Reading the interface between a minibinder and a DinB family protein

The target is a DinB family protein from Bacillales, or possibly one domain of it: MAKTAIEMVEEFNTYITFVVELKSIKEEHWNIPIAEGKWTLKDILSHLMLWDKYFYDEAIEPIKNGSPLTSRHLNFNEFNENARAYATTQTVVSLNDQFIEYRTKIINATSGLEEEEYIKEYKDGDKKKFTIRSYLRAFISHDKHHKKQILKYLKTIN

The starting design is a minibinder of 92 residues: QSAAARAARRLIIEAYNQEPGEDQEEFVEDVEAAREFGVSIDEQVNLAEDVEDEFEEEFEELFEMMGFSEEQARLLRRTMRVLRRERRRLRR

Predicted starting complex, target first:
Amino acid sequence: MAKTAIEMVEEFNTYITFVVELKSIKEEHWNIPIAEGKWTLKDILSHLMLWDKYFYDEAIEPIKNGSPLTSRHLNFNEFNENARAYATTQTVVSLNDQFIEYRTKIINATSGLEEEEYIKEYKDGDKKKFTIRSYLRAFISHDKHHKKQILKYLKTIN
Amino acid sequence: QSAAARAARRLIIEAYNQEPGEDQEEFVEDVEAAREFGVSIDEQVNLAEDVEDEFEEEFEELFEMMGFSEEQARLLRRTMRVLRRERRRLRR
Repeated sequence: MAKTAIEMVEEFNTYITFVVELKSIKEEHWNIPIAEGKWTLKDILSHLMLWDKYFYDEAIEPIKNGSPLTSRHLNFNEFNENARAYATTQTVVSLNDQFIEYRTKIINATSGLEEEEYIKEYKDGDKKKFTIRSYLRAFISHDKHHKKQILKYLKTIN
Repeated sequence: QSAAARAARRLIIEAYNQEPGEDQEEFVEDVEAAREFGVSIDEQVNLAEDVEDEFEEEFEELFEMMGFSEEQARLLRRTMRVLRRERRRLRR
């Protein structure tokens, strides 16, 4: 019933293909809110990339290196607004390349591990439990949400 | 059809076709409010299915990470709790 770690890493990898395909969208559509009061495509891509970068830098890379985790509870509104501000400094191509870079780093670090390594309990910067499996599970759901959001918008610009 | 999908459908049907309790009325209202801010009942059901019992704590922050307001996130957590509770009840 529950997905295996192998299946989850593969699903994480398939999102790269989705993001690469977004490069074909004309630049004019990247800077328009996807609906009234919502983010732009560029905001969403920056947001996806910066969350991947955060968890790679503060959790996944530390696990790979045998160092203490430094991920912690964040002010999510502040993080997300910073991601939108970051988007204004970047091109679509640059954001796309950075997403692929960090997603690939996560996939490389979490592929081919023994099953017990996926469920191994670490303590994060707040001393809360972290496992690779729960991270992947949560971010697969996060990815699905934003993919549905993006695809709905793309239907409106036919 | 998943247990969470059956639970959601049952609660919605009861609100339309029978005299629902207060919890069912609140659930239907929350589902409609979530639709208005862009989360369909299908997505709510899928999210409830994605949360495994031993990982529920990790999912509490997920909605705010997705960019929902604190109020929207609280509403989505309410609908998720209802759907998960009904799923557990149906699993006996």

The site is mostly helical. The target offers an aromatic patch made of Trp51, Phe76 and Phe139, the neighboring His142 and His145, and basic side chains such as Arg137, Lys144 and Lys148. The binder meets this surface mainly with its third and fourth helices and the loop between them.

Every structure and outcome here comes from a prediction, and binding has not been measured. Each mutant is built on the best design so far, called the template, and compared with it.

What happens with L47S, which puts a small polar residue in the binder's third helix? The mutant ranks far lower and is set aside. Binder Leu47 only grazes target Ser141, yet with serine the binder can no longer be placed reliably. So light a contact does not explain the loss, though leucine may help support the helix.

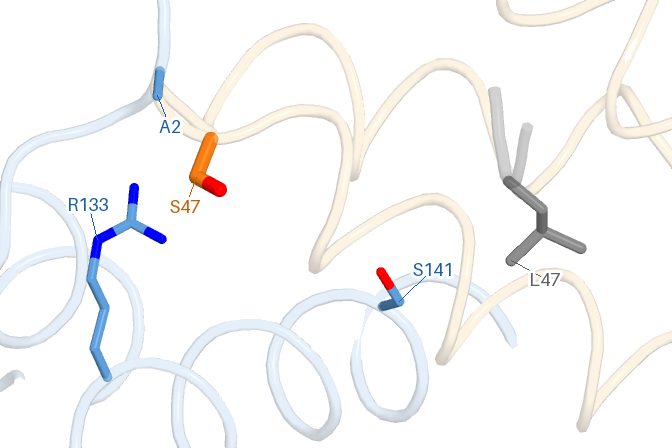
L47S near target Arg133 and Ser141, with the old side chain in gray, the new one in orange and target residues in blue. In every panel, a dashed line is a polar contact in that particular model; the text follows the consensus of the predictions, so the two can differ.

How does E54V, in the loop after that helix, fare? It is strongly favored by the calculation and becomes the template. Binder Glu54 has no lasting partner, and Val54 just brushes target Arg137 and Ser141, but the binder shifts. Its Asn46 now rests against target Lys148, its Glu49 forms a salt bridge with that lysine, and its Asp50 trades a backbone hydrogen bond with target Arg137 for one with Ser141. Binder Asp50 also loses its salt bridge to target Lys144, and binder Glu43 its hydrogen bond to target His145. Removing an unpaired charge may allow a better overall fit.

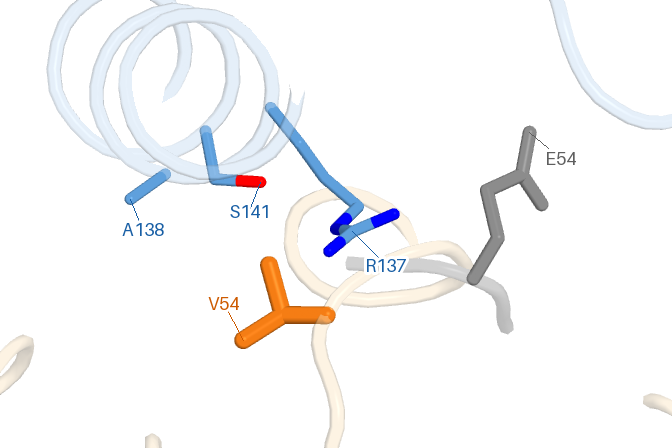
E54V beside target Arg137, Ala138 and Ser141.

What comes of enlarging side chains in the third and fourth helices with N46Q+M66Y? The pair ranks far below the template. Binder Asn46 lies against target Lys148, and binder Met66 against target His142 and His145, whereas the mutant has no dependable placement. A rigid ring may fit poorly where flexible methionine sits, but this mutant cannot separate the substitutions.

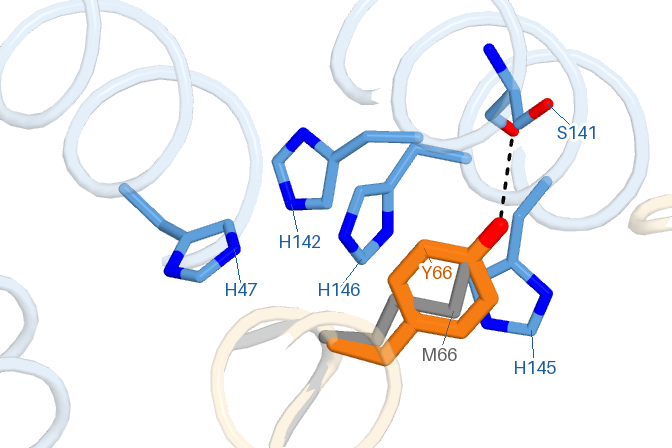
M66Y among target His47, His142, His145 and His146.

Does F55P, a proline in the binder's connecting loop, change the ranking? It ranks higher and is carried forward. Binder Pro55 leans on target Arg137 as the phenylalanine does. Binder Leu62 gains contact with target Ala138, while binder Asp53 loses a backbone hydrogen bond to target Arg137. Proline restricts the backbone and may hold the loop in a suitable shape.

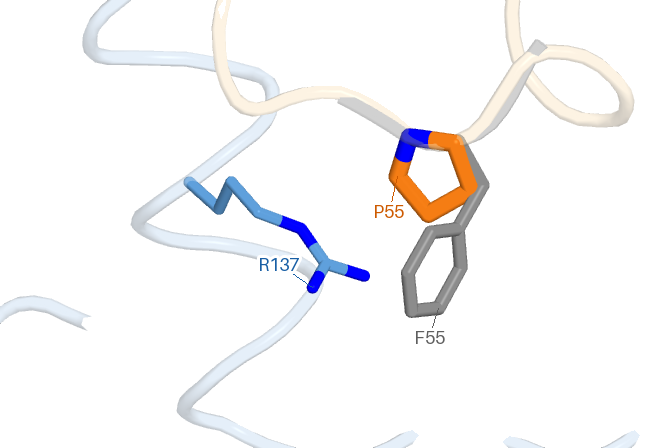
F55P next to target Arg137.

What does E22D do in the second helix? The ranking hardly moves, and the template stays. Neither acid at this binder position keeps in contact with the target.

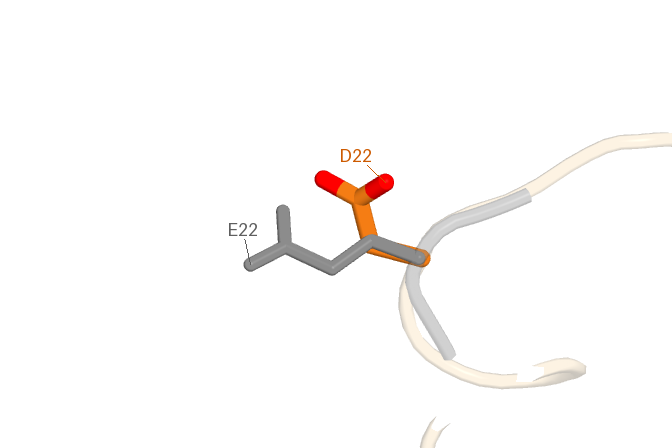
E22D, with no target residue near enough to draw.

And the same shortening in the third helix, E43D? This mutant ranks about level and is not kept. Binder Glu43 forms a salt bridge with target Lys38, while Asp43 merely skims target Lys152, so that bridge appears dispensable.

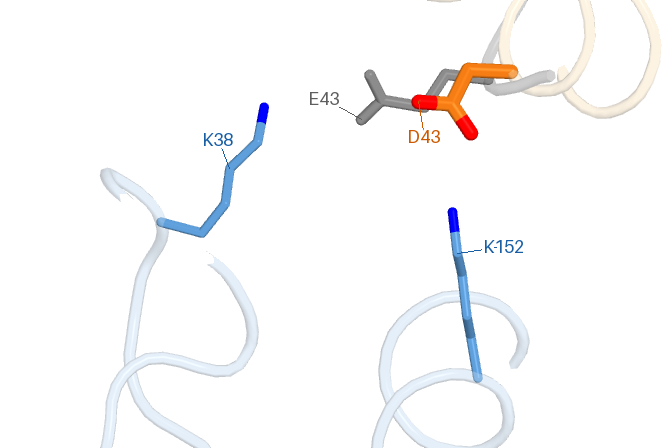
E43D with target Lys38 and Lys152.

What if D50S+D53T swaps acids for hydroxyl groups in the third helix and the loop? The calculation has no real preference, so the template stands. Binder Ser50 keeps the backbone hydrogen bond to target Ser141 and the contact with Lys144, giving up the salt bridge to target Lys148 and touching His145 instead. Binder Thr53 rests on target Arg137 as Asp53 does. Neither charge seems essential, even against this basic surface.

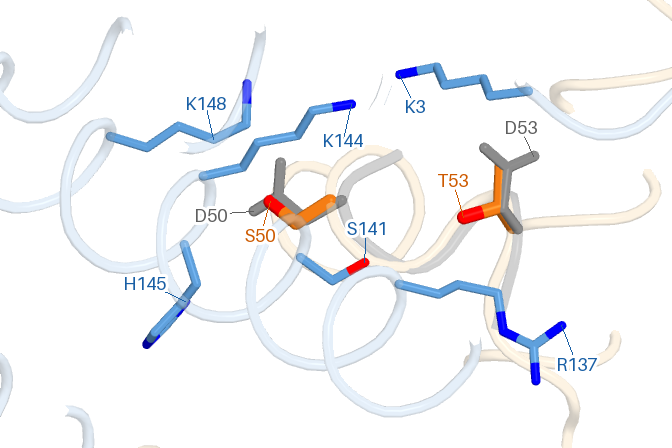
D50S+D53T with target Arg137, Ser141, Lys144, His145 and Lys148.

Where does D42E+M80V, in the third and fifth helices, land? It is favored by the calculation, and both substitutions enter the template. Binder Asp42 has no stable partner, but the longer Glu42 reaches target Lys152 to form a salt bridge. Binder position 80 makes no persistent target contact as either methionine or valine. The bridge is a plausible cause, although an effect of Val80 within the binder cannot be excluded.

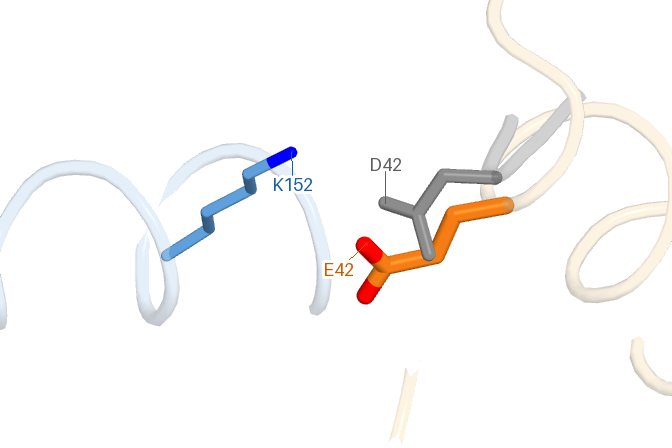
D42E beside target Lys152.

How does the design respond to L47D+M65L, in the third and fourth helices? It ranks far lower, with no trustworthy arrangement of the complex. In the template, binder Leu47 now lies against target His145, and binder Met65 nestles among target Trp51, Phe55, Phe76 and Phe139, with backbone hydrogen bonds to target His47 and Trp51. Given L47S, losing Leu47 could be enough, which leaves the effect of M65L unknown.

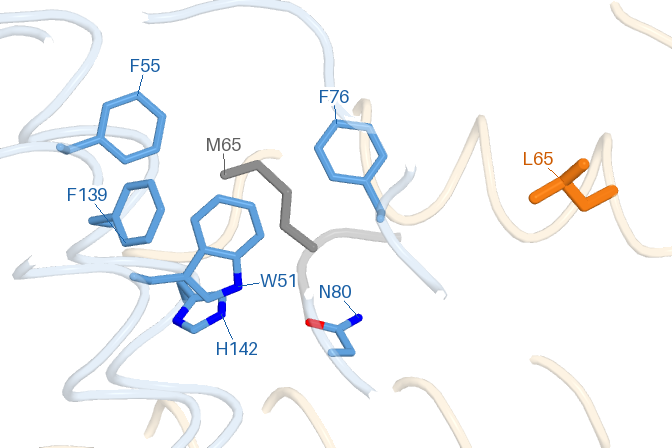
M65L among target Trp51, Phe55, Phe76 and Phe139.

What about I12V+E64L, in the first and fourth helices? The result is close to a tie, and neither substitution is adopted. Binder position 12 has no regular target contact either way. Binder Leu64, like Glu64, lies on target Phe76 and makes a backbone hydrogen bond to Asn80, and neither interaction calls for a charge.

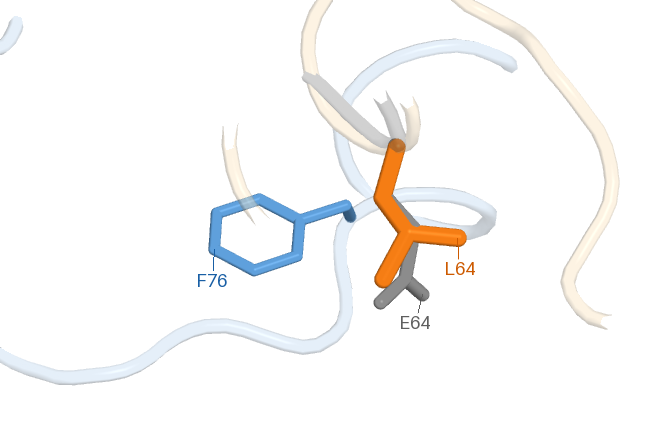
E64L next to target Phe76.

What follows when M65E+M66F replaces the adjacent methionines of the fourth helix? The calculation strongly disfavors the mutant and cannot settle where it sits. The template's contacts with the target's aromatic patch and with His142 and His145 have no reliable counterpart. Burying a carboxylate among rings is generally costly, but either substitution could be responsible.

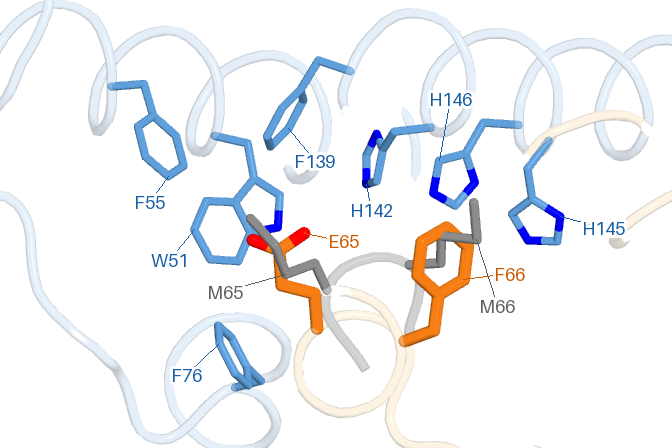
M65E+M66F with target Trp51, Phe76, Phe139, His142 and His145.

What does M66F do alone? It too ranks far lower, again without a credible placement. This substitution is enough to account for the preceding result, so M65E cannot be judged. Together with the tyrosine mutant, it suggests that the space binder Met66 fills beside target His142 and His145 does not accommodate an aromatic ring.

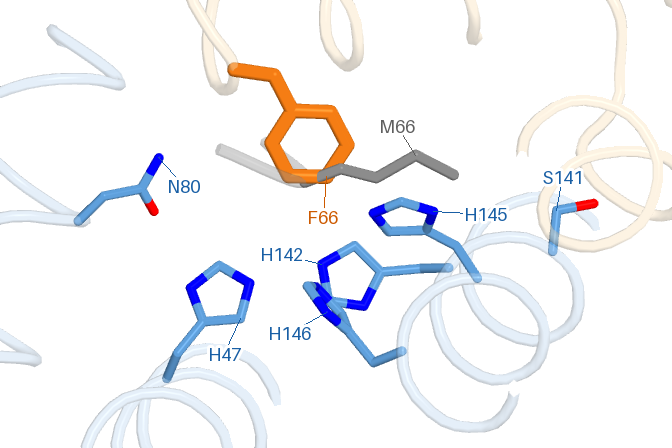
M66F among target His47, His142, His145 and His146.

Does side-chain length matter for E61D, in the fourth helix? Very little, as the mutant ranks alongside the template, which is retained. Binder Asp61 preserves the hydrogen bond to target His73 and the contact with Phe76, and also presses against that histidine. Elsewhere, binder Glu42 loses its bridge to target Lys152 and binder Met65 its backbone bond to target Trp51. That is a further reason for caution in crediting the Glu42 bridge.

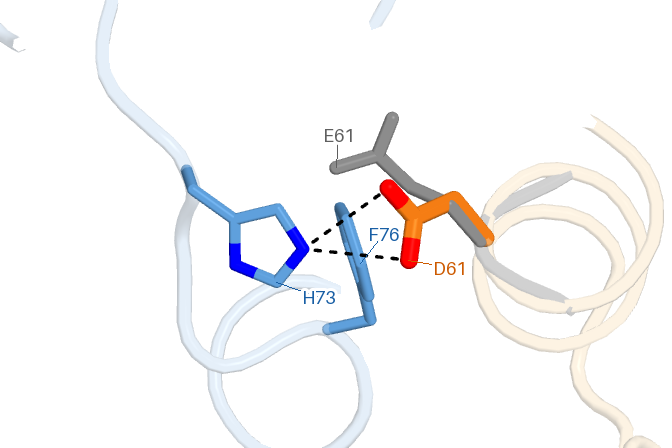
E61D with target His73 and Phe76.

How does V54Q, polar but uncharged, compare in the loop? It ranks about the same, and valine stays. Binder Val54 has only glancing contact with target Arg137, Ala138 and Ser141. Gln54 lies along that arginine and hydrogen bonds to its backbone and to target Ser141. Binder Asn46 adds a backbone bond to target Lys148, and binder Asp50 a contact with target His145. Since valine and glutamine serve equally, the earlier gain probably owes more to removing the charge than to adding a hydrophobic group.

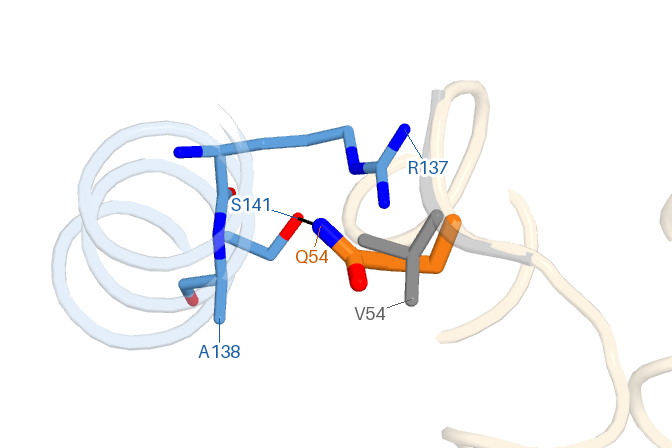
V54Q beside target Arg137, Ala138 and Ser141.

What is the effect of M65T, a smaller, branched residue in the fourth helix? The ranking is essentially unchanged, so methionine remains. Binder Thr65 still meets target Trp51, Phe76 and Phe139, though not Phe55, and its backbone bonds to target His142 as well as His47 and Trp51. Binder Leu62 loses contact with target His142, and binder Glu64 its backbone bond to target Asn80. The patch apparently does not require methionine's full length.

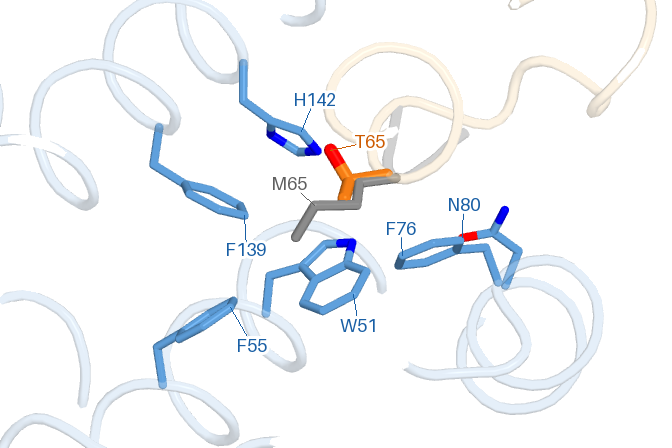
M65T among target Trp51, Phe55, Phe76, Phe139 and His142.

What happens when E58W brings a large ring to the same helix? It is neither favored nor disfavored to any clear degree, and is not carried forward. The salt bridge from binder Glu58 to target Arg137 gives way to tryptophan lying across target Ser134, Arg137 and Ala138. Binder Asn46 and Asp53 gain backbone bonds to target Lys148 and Arg137 respectively, and binder Asp50 meets target His145. However, binder Asp53 and Pro55 stop packing against target Arg137, and binder Leu62 leaves target Ala138. The gains and losses may cancel.

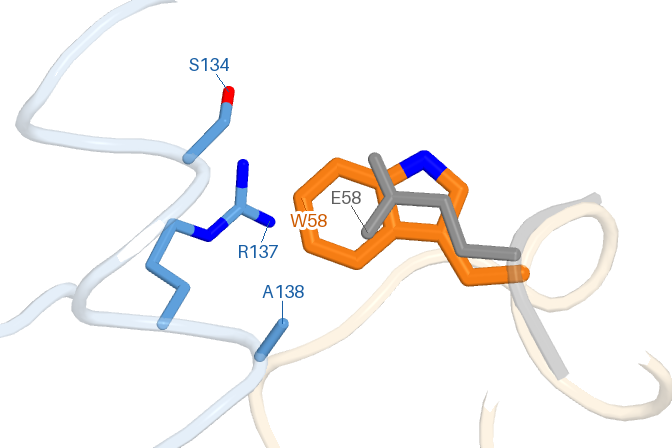
E58W with target Ser134, Arg137 and Ala138.

How does a branched aliphatic residue fare in M66I? It ranks on a par with the template and does not replace it. Binder Ile66 keeps methionine's contacts with target His142 and His145 and adds a backbone hydrogen bond to His146, while binder Leu62 loses touch with target Ala138. The position seems to select for size and shape, with no need for sulfur.

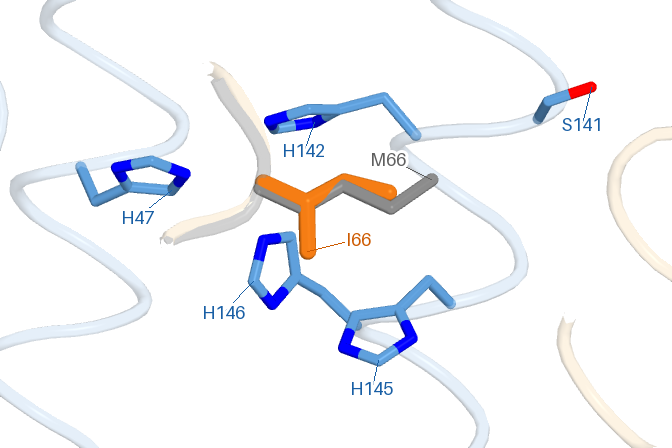
M66I among target His47, His142, His145 and His146.

The best design overall carries D42E+E54V+F55P+M80V, ranks far higher than the start and has a confidently predicted interface: QSAAARAARRLIIEAYNQEPGEDQEEFVEDVEAAREFGVSIEEQVNLAEDVEDVPEEEFEELFEMMGFSEEQARLLRRTVRVLRRERRRLRR

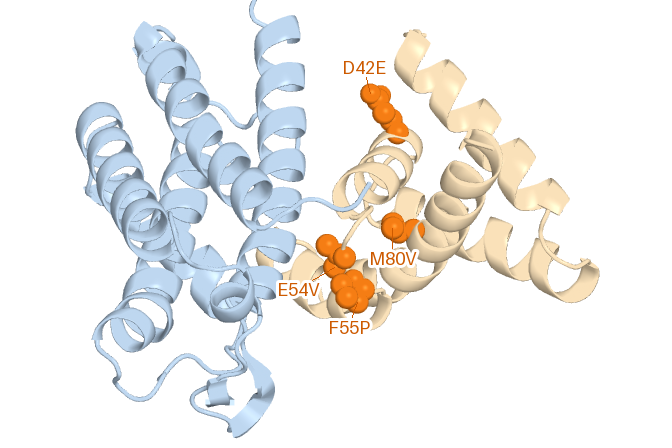
The whole final complex, with the target in pale blue, the binder in pale orange and side chains that differ from the start as orange spheres.

For this target, the predictions favor an interface centered on the binder's fourth helix. Binder position 65 sits in the target's aromatic patch, where methionine or threonine serves. Binder position 66 suits methionine or isoleucine against target His142 and His145. Around them, binder Leu62 covers target Ala138 and His142, binder Leu47 and Phe68 flank target His145, and either acid at binder position 61 hydrogen bonds to target His73.

In the binder's loop near target Arg137, the predictions favor an uncharged residue at 54 and proline at 55. Acids on the binder's third helix complement the target's lysines, although several of these salt bridges can be lost at little predicted cost. The changes to avoid in the binder are an aromatic ring at 66, a small polar residue in place of Leu47 and a return to glutamate at 54.